Researcher: Which surface does this antibody cover on its target, the ArnR1-like winged helix-turn-helix domain-containing protein from Myxococcia? These are the sequences we begin with.

Target: MAASVDDQTARKGILKQLARNAGSVHIRELHEFSTLRFSRGHQEFSALMEGLVADGLVLYDGQVFHLTEEGQAACGGMLM
Starting antibody, heavy then light: VH: EVQLVESGGGLIQPGGSLRLSCAASGLTISSAFMSWVRQAPGKGLEWVSVLLNARNTYYAGSVKGRFTISRDNSKNTLYLQMNSLRAEDTAVYYCARDRITIGLDVWGQGTTVTVSS VL: DIQMTQSPSSLSASVGDRVTITCRASQSVYNDLNWYQQKPGKAPKLLIYAASNLQSGVPSRFSGSGSGTDFTLTISSLQPEDFATYYCQQGYNSPVYTFGPGTKVDIK

This is the structural model for those sequences.
Amino acid sequence: MAASVDDQTARKGILKQLARNAGSVHIRELHEFSTLRFSRGHQEFSALMEGLVADGLVLYDGQVFHLTEEGQAACGGMLM
Amino acid sequence: EVQLVESGGGLIQPGGSLRLSCAASGLTISSAFMSWVRQAPGKGLEWVSVLLNARNTYYAGSVKGRFTISRDNSKNTLYLQMNSLRAEDTAVYYCARDRITIGLDVWGQGTTVTVSS
Amino acid sequence: DIQMTQSPSSLSASVGDRVTITCRASQSVYNDLNWYQQKPGKAPKLLIYAASNLQSGVPSRFSGSGSGTDFTLTISSLQPEDFATYYCQQGYNSPVYTFGPGTKVDIK
């Protein structure tokens, strides 16, 4: 079986996508990104984002995900 | 294996206060988004409130300013503080796990609040 | 506010019938439409999410379709255990959600 994208790679990819967008991405756009880039649809996306929120790396305001300072650091010091 | 158990319902007079609890097992409240949904006798479902985090809580217009959703992560428990209760608040109150892009995929069995003289 | 309507408000059908329930939103909710089943005295149960995705453990006789403002829940062959009230719910206007008024399905 071809290697699939593991959870850590998907998490870092999501954090980098947020960083590339000035720290904020709307849920619909981030969900589409997750589906297209990592094949993580509704169930897997929900679980992934819940994990990032639980770890304090992102915040969700009901429409938009926001990268925290801790999330910025976790994506390898991706600087602005 | 995921369970939500509501408690704290009862009979209360108009203007009174009541705090509902929702104890979770098989899931971690601090990593979940949680909603309260109510159902008046013989009526449909009405979304009441959602907790996303300490700074992002949202309410239906009918309860805003009177109800407060909160959680205690150390007890793995969600709360709904209900103040200035009215007869129209009479309902079964459900807590539910709110999965983004999906919906309310786990529900408790509900607790009954009756607001009556 | 997104208002939700459902049609019919109630229906009676025989075991084995194909049952169709409709839900209409007052504005486009794209595909952010869920369906729930509720039996008397019980909590609701998620059946369908994002218009057409079957929740795990839900029998394949349930299906959902539609997008925008008009949505349909179909039970391809009604069973005795499908005797319940069915609610649609929009999730588009997160964090504010709206349920439809419900459709009661009775077995003839």

Modeller: It covers a patch built from helices, a strand and a loop. The middle is mostly apolar: the target's I27, F45, M49, V53, Y60 and F65. Charge surrounds it, with R28 on one side and E50, D55 and D61 on others, while H42 and Q43 add polar surface. The heavy chain takes most of this. Its I100 and T101, in CDR-H3, sit over the apolar middle, R99 pairs with the target's E50, and CDR-H2 meets Y60 and D61. The light chain covers the edge near R28, H42, Q43 and G62. Both the structures and the effects on binding here are model predictions, so experiments could turn out differently. Each step is judged against the running best, which at first is the starting antibody.

Researcher: The first edit is light N53K, in CDR-L2. What does a longer, positively charged side chain do there?

Modeller: Predicted affinity is essentially unchanged, so the running best stays as it is. Light N53 makes only slight contact with the target's H42, whereas K53 packs against it. The likely reason for so little effect is that a flexible lysine at the rim adds contact without much net gain.

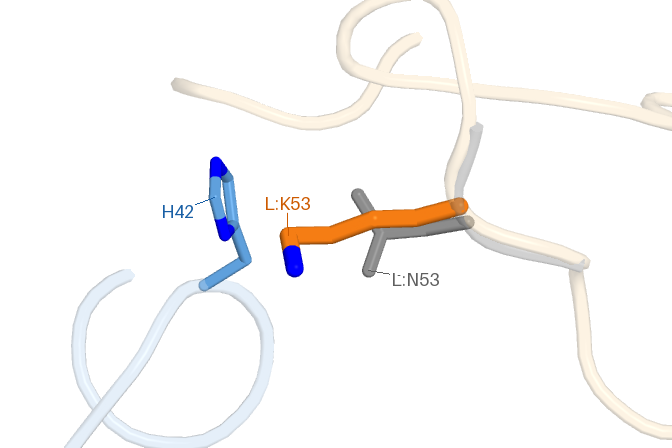
Close-up of light N53K beside the target's H42, with the old side chain in gray, the new one in orange and the target in blue. These views use one predicted model apiece and draw its polar contacts as dashes; the discussion ignores those that don't recur across predictions.

Researcher: Next is a pair in CDR-H3, heavy I100V/T101V. How does it fare?

Modeller: It comes out behind in the prediction, and neither edit is kept. I100 packs on the target's I27, S46, M49, Y60 and F65; V100 keeps I27, S46 and Y60 but loses M49 and F65. V101 holds the same packing as T101, on I27, H31, H42 and F45. Valine is smaller than isoleucine and may fill the apolar middle less well, but the pair doesn't show which edit costs affinity.

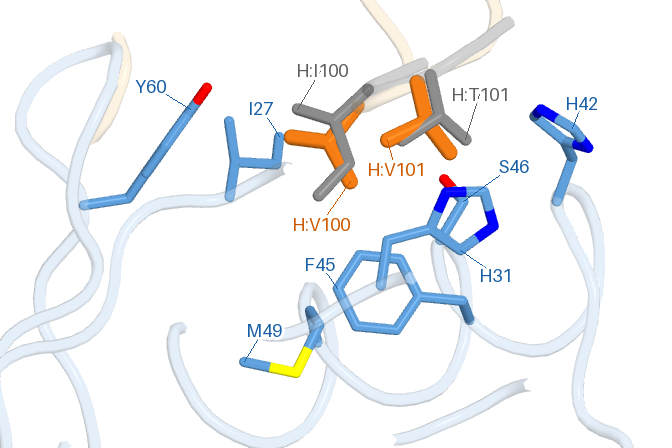
Close-up of heavy I100V/T101V with the target's I27, H31, H42, F45, S46, M49 and Y60.

Researcher: Heavy Y58G removes a whole side chain from CDR-H2. What follows?

Modeller: Almost nothing: predicted affinity holds level, and the running best keeps Y58. That tyrosine packs on the target's D61 and hydrogen-bonds to its backbone, and G58 makes no steady contact. Light S94 now packs on G62. The inference is that this tyrosine's contacts at the loop contribute little net affinity.

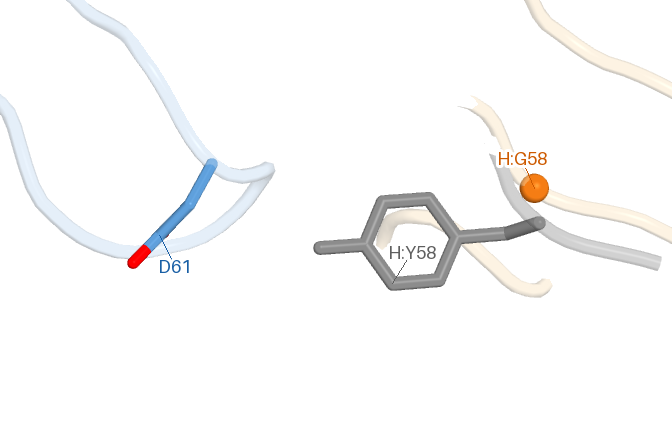
Close-up of heavy Y58G with the target's D61.

Researcher: Heavy L52G/Y58E changes two CDR-H2 positions at once. What is the outcome?

Modeller: This step is predicted to destabilize the complex severely, and it is dropped. In the running best, L52 packs on the target's Y60 and D61, and Y58 contacts D61. With both edits the model can't place the antibody reliably, so there are no new contacts to interpret. A glutamate facing D61 puts two negative charges near each other, which may be part of the trouble, but the loss of L52 could matter as much.

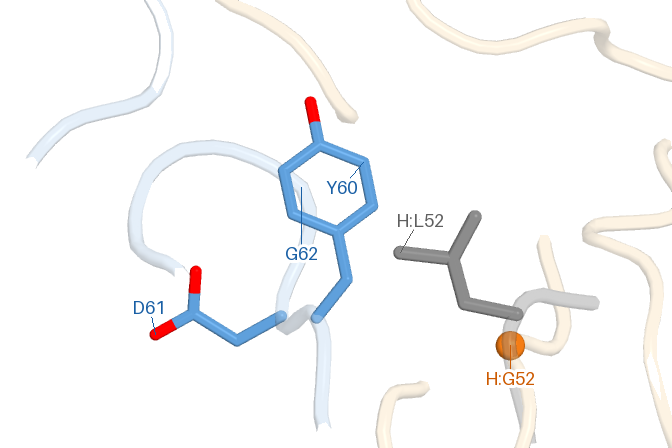
Close-up of heavy L52G with the target's Y60, D61 and G62.

Researcher: Now one edit on each chain, heavy I102V/light Q55E, in CDR-H3 and CDR-L2. What changes?

Modeller: Predicted affinity increases, and both edits carry forward into a new running best. The direct contacts hardly move: V102 packs on the target's H42 and Q43 as I102 does, and E55 keeps the hydrogen bond to Q43. The one addition is nearby, where the side chain of heavy T101 now hydrogen-bonds to the backbone of H42. That may help, but the contacts don't fully explain the gain or divide it between the edits.

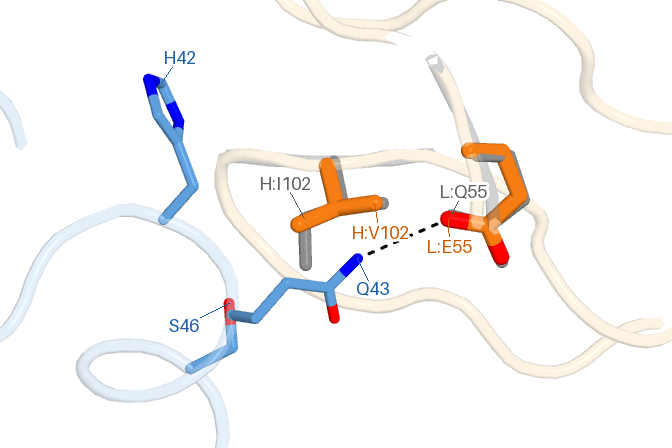
Close-up of heavy I102V and light Q55E with the target's H42, Q43 and S46.

Researcher: Heavy A54E/I100A puts a charge in CDR-H2 and trims the residue over the apolar middle. Where does it land?

Modeller: Level with the running best, so neither edit is adopted. Heavy A54 has no steady contact, and nor does E54. A100 loses all of I100's packing on the target's I27, S46, M49, Y60 and F65, keeping only its backbone hydrogen bond to S46. Heavy F33 also lets go of E50 and V53, while S31 gains packing on the target's A54 and N56 on D61. The contacts don't explain why so much lost packing costs so little. They also caution against blaming the earlier valine result on size alone.

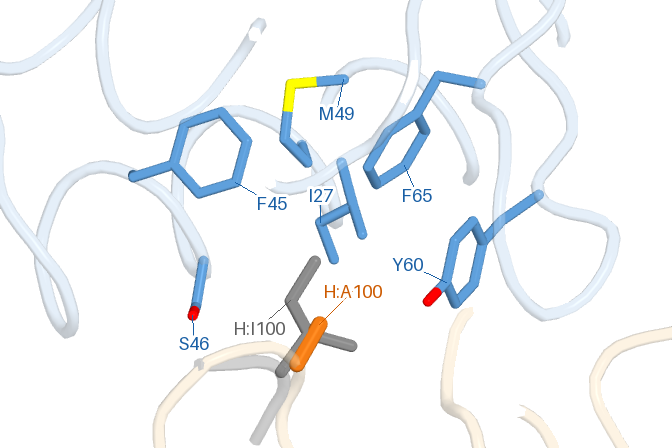
Close-up of heavy I100A with the target's I27, F45, S46, M49, Y60 and F65.

Researcher: Heavy S31R/light D32E edits CDR-H1 and CDR-L1. What does the prediction say?

Modeller: The pair is expected to enhance affinity, and both edits join the running best. Heavy S31 only grazes the target's E50 and A54; R31 packs on A54 and forms a salt bridge with D55. Light D32 has no steady contact, while E32, one carbon longer, forms a salt bridge with R28. Each new charge meets its opposite, a plausible reason for the gain, though the step can't say how much each edit adds.

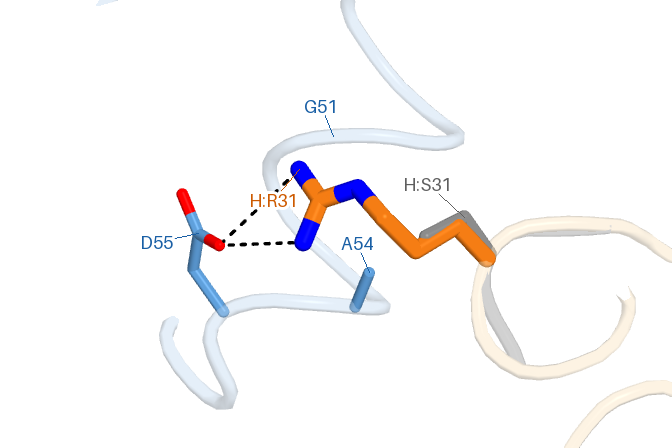
Close-up of heavy S31R with the target's G51, A54 and D55.

Researcher: Light Y92H, in CDR-L3, trades one ring for another. Does the prediction shift?

Modeller: It stays about even, and Y92 remains in the running best. Y92 packs on the target's R28. H92 hydrogen-bonds to R28 instead, and its backbone bonds to Q63, while light Y30 moves onto R28 as well. Both side chains are aromatic and can partner an arginine, which may be why the exchange is neutral.

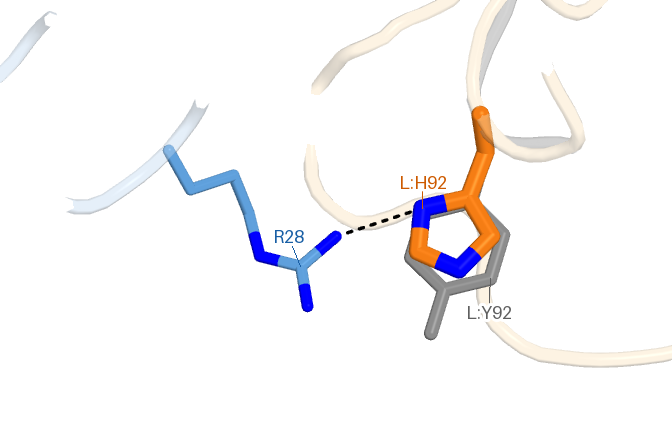
Close-up of light Y92H with the target's R28.

Researcher: Heavy V102T/light Y49N makes two positions near H42 more polar. How does it compare?

Modeller: It falls far behind in the prediction, and the running best is unchanged. T102 keeps V102's packing on the target's H42 and Q43, but N49 barely reaches H42, where Y49 packs. Elsewhere, heavy T101 loses its packing on H31 and its backbone hydrogen bond to H42, and Y58 comes off D61. New contacts, T101 to S46 and light Y30 to R28, don't make up for this. A small polar asparagine covers less than a tyrosine, a likely contributor, but the edits aren't separated.

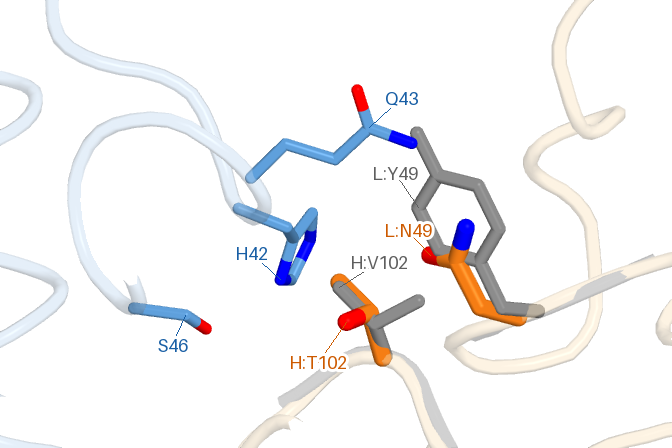
Close-up of heavy V102T and light Y49N with the target's H42, Q43 and S46.

Researcher: Light A50V/Y92L places aliphatic side chains in CDR-L2 and CDR-L3. What happens?

Modeller: Predicted affinity decreases sharply, and both edits are left out. V50 gains packing on the target's H42, which A50 scarcely meets. L92 gives up Y92's packing on R28, though its backbone bonds to Q63. On the heavy chain, I100 loses M49 and T101 loses H31, while R99 gains packing on S46. Leucine has no aromatic ring to offer the arginine, which may matter, but A50V could share the blame.

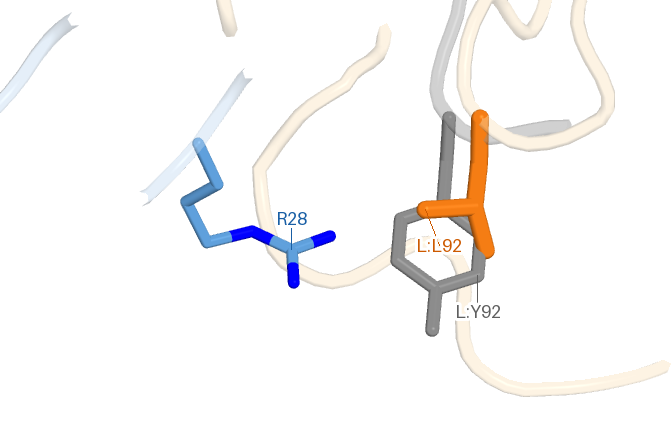
Close-up of light Y92L with the target's R28.

Researcher: Heavy Y58E/light P95S brings glutamate to CDR-H2 and a smaller, polar residue to CDR-L3. What is the result?

Modeller: A large predicted loss of affinity, so the running best stands. E58 makes no steady contact where Y58 meets the target's D61, and S95 only brushes D61 and G62 where P95 packs on G62. The damage spreads: light E32 loses its salt bridge with R28, and heavy I100 and T101 lose packing on M49 and H42. New contacts from heavy N56 and light S94 to Y60, and from light Y30 to R28, don't compensate. Since Y58G is neutral, the missing tyrosine alone seems a poor explanation; repulsion between E58 and D61 is more plausible, with P95S still a possible factor.

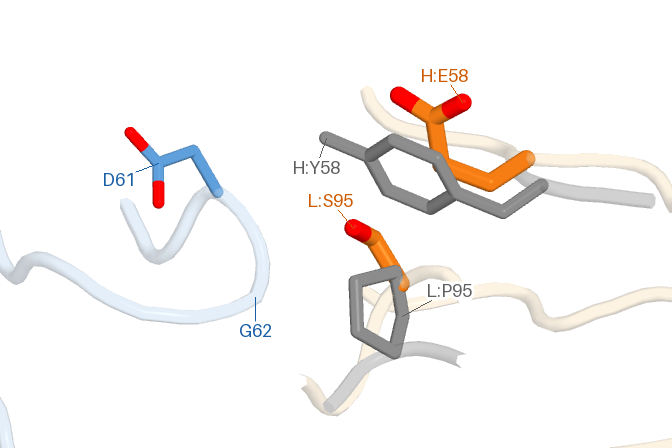
Close-up of light P95S and heavy Y58E with the target's D61 and G62.

Researcher: Heavy R31S/T101V returns position 31 to its starting serine and edits CDR-H3 too. Which way does it go?

Modeller: It is predicted to destabilize the complex, so R31 and T101 both stay. S31 loses the salt bridge with the target's D55 and most of the contact with A54. V101 keeps the packing on I27, H31, H42 and F45, but both hydrogen bonds to H42 disappear, one from the residue's backbone and one from its side chain. Light A50 gains packing on H42. Valine has no hydroxyl and serine no charge, so each edit removes something polar; their shares remain unknown.

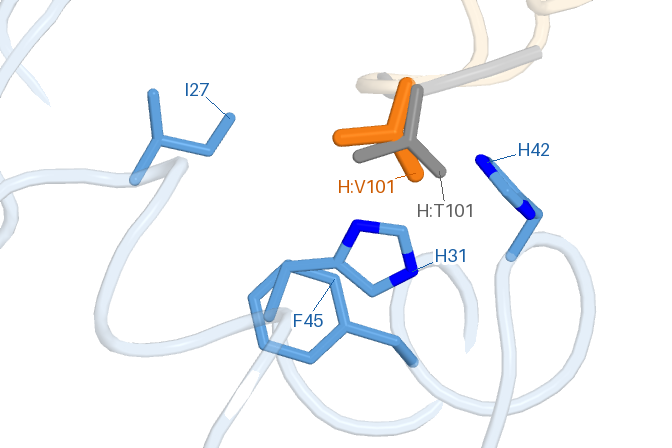
Close-up of heavy T101V with the target's I27, H31, H42 and F45.

Researcher: Heavy N56R/light Y92F adds a positive charge in CDR-H2 and removes a hydroxyl in CDR-L3. Any movement?

Modeller: No meaningful change in predicted affinity, and neither edit is taken up. R56 packs on the target's D61, which N56 only skims. F92 loses the packing on R28 but gains a backbone hydrogen bond to Q63, while light E32 packs on R28. The position keeps an aromatic ring, which may be why it tolerates the edit, although a small gain and a small loss could also be cancelling.

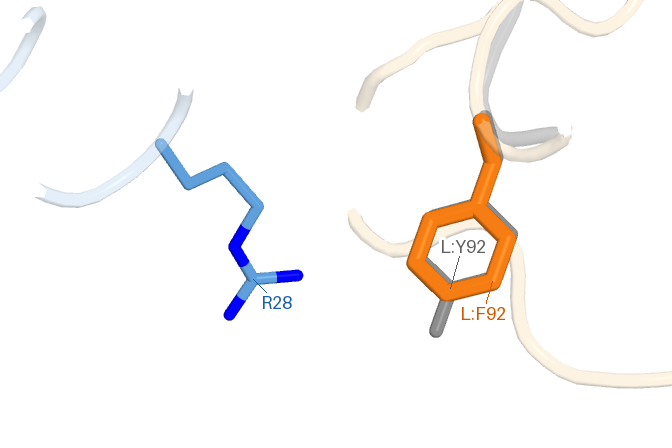
Close-up of light Y92F with the target's R28.

Researcher: Heavy L52Y stands alone, in CDR-H2. What does the larger aromatic side chain do?

Modeller: It comes out ahead in the prediction and becomes part of the running best. L52 packs on the target's Y60 and D61; Y52 keeps both and reaches G62. Two neighbours give way, heavy F33 leaving Y60 and light P95 leaving G62. As a single edit, it earns the credit itself, and the probable reason is that a broad aromatic side chain covers more of this strand and loop.

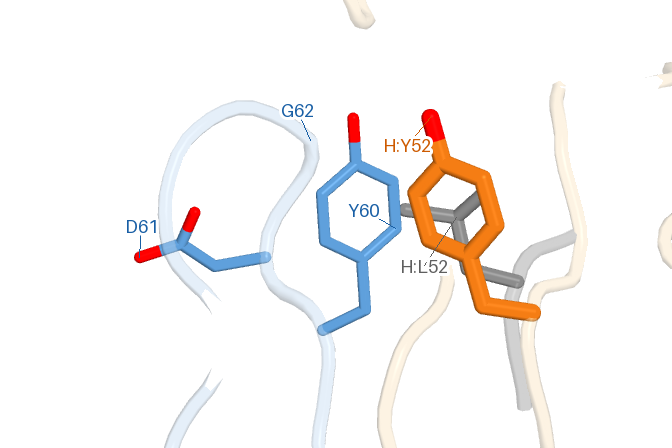
Close-up of heavy L52Y with the target's Y60, D61 and G62.

Researcher: Heavy R99K/I100W keeps the charge at 99 and enlarges 100. What is predicted?

Modeller: A severe drop in affinity, so both edits are rejected. K99 still forms the salt bridge with the target's E50 and adds packing there, plus a backbone hydrogen bond to S46. W100 keeps all of I100's packing and adds E50, but loses its own backbone bond to S46. Next door, T101 loses its packing on H31 and both hydrogen bonds to H42. Tryptophan's bulk may be what disturbs this neighbour, though R99K isn't cleared.

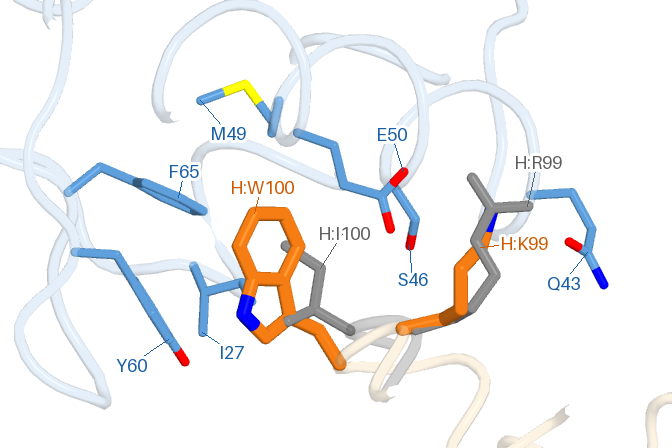
Close-up of heavy I100W and R99K with the target's I27, Q43, S46, M49, E50, Y60 and F65.

Researcher: Heavy R99Q/I100F removes that charge and tries a different ring. Does it do any better against the running best?

Modeller: No, it too is expected to reduce affinity greatly, and it goes no further. F100 packs on the same five target residues as I100, but its backbone bond to S46 is gone. Q99 bonds to S46 through its backbone and loses the salt bridge with E50. T101 drops its packing on I27 and H31 and its backbone bond to H42. Neutral glutamine can't replace arginine's charge, a likely part of the loss, with the larger ring also under suspicion.

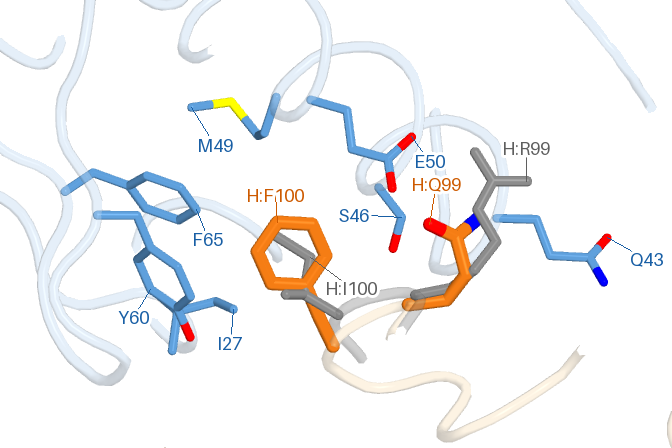
Close-up of heavy I100F and R99Q with the target's I27, Q43, S46, M49, E50, Y60 and F65.

Researcher: Heavy R31H/F33L edits two CDR-H1 positions. How does the complex respond?

Modeller: It is predicted to be strongly destabilized, and the running best keeps R31 and F33. H31 still packs on the target's A54 but loses the salt bridge with D55. L33 packs on Y60, giving up F33's contacts with E50 and V53. Heavy N56 and R99 pick up hydrogen bonds, while I100 loses M49 and T101 loses its backbone bond to H42. Histidine is shorter than arginine and often uncharged, which fits the lost salt bridge; how much F33L adds is unclear.

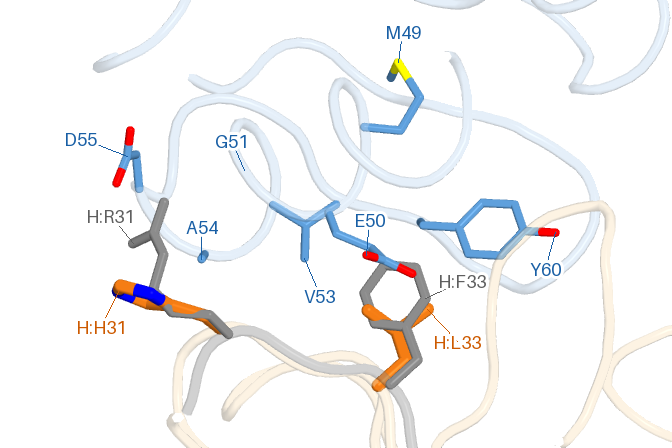
Close-up of heavy F33L and R31H with the target's M49, E50, G51, V53, A54, D55 and Y60.

Researcher: And heavy R31S/I100V, which pairs the serine with a slightly smaller residue at 100?

Modeller: Predicted affinity decreases, and the running best is retained. S31 again loses the salt bridge with the target's D55 and the packing on A54. V100 keeps I27, S46, Y60 and its backbone bond to S46, but not M49 or F65. F33 exchanges E50 for Y60. Losing the charge pair is a reasonable explanation, with I100V possibly adding to it.

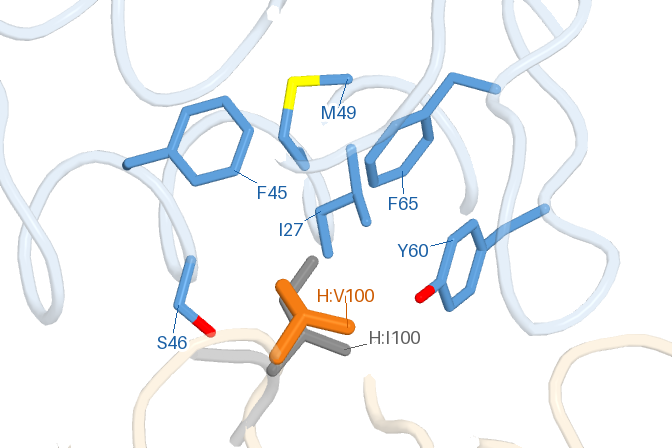
Close-up of heavy I100V with the target's I27, F45, S46, M49, Y60 and F65.

Researcher: Which design is the overall best, then?

Modeller: The one completed by heavy L52Y. It carries heavy S31R/L52Y/I102V and light D32E/Q55E, its interface is predicted with confidence, and its predicted affinity is far higher than that of the starting antibody.

Best antibody, heavy then light: VH: EVQLVESGGGLIQPGGSLRLSCAASGLTISRAFMSWVRQAPGKGLEWVSVLYNARNTYYAGSVKGRFTISRDNSKNTLYLQMNSLRAEDTAVYYCARDRITVGLDVWGQGTTVTVSS VL: DIQMTQSPSSLSASVGDRVTITCRASQSVYNELNWYQQKPGKAPKLLIYAASNLESGVPSRFSGSGSGTDFTLTISSLQPEDFATYYCQQGYNSPVYTFGPGTKVDIK

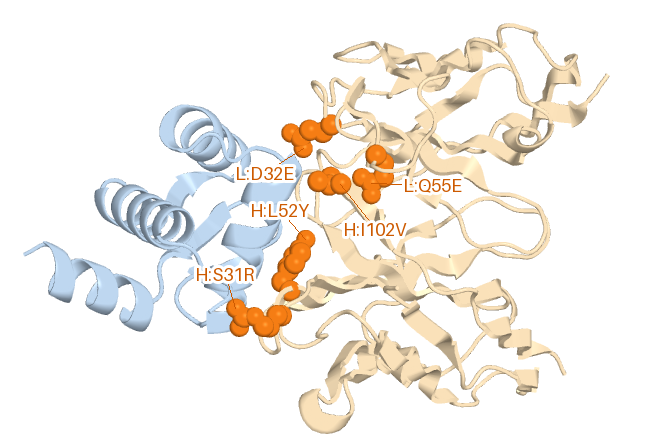
The whole final complex, with the target in pale blue, the antibody in pale orange and the side chains that differ from the start as orange spheres.

Researcher: What does this target want from a binder?

Modeller: The predictions favor a heavy chain that fills the apolar middle and meets the charges around it. At heavy 52, a broad aromatic side chain suits Y60, D61 and G62; this is the clearest lesson, because L52Y is tested alone. At heavy 31, arginine is favored for reaching D55: its arrival accompanies a gain and each replacement a loss, though always alongside another edit.

In CDR-H3, the predictions favor keeping R99 opposite E50, isoleucine at 100 and threonine at 101. Tryptophan and phenylalanine at 100 accompany large losses and valine smaller ones, yet alanine is neutral in its pair, so filling that space isn't a strict rule. Valine at 101 appears only in losing pairs. Small apolar valine at 102 is compatible with the best design.

On the light chain, an aromatic residue at 92 looks safe near R28, glutamate at 32 can pair with that arginine, and glutamate at 55 keeps the bond to Q43. Tyrosine at 49 is worth keeping over H42, although its only replacement is tested in a pair.

What to avoid most is glutamate at heavy 58, near D61: both pairs containing it fall far behind, while glycine there is harmless. More contact isn't a goal in itself, since light N53K adds packing without any predicted benefit.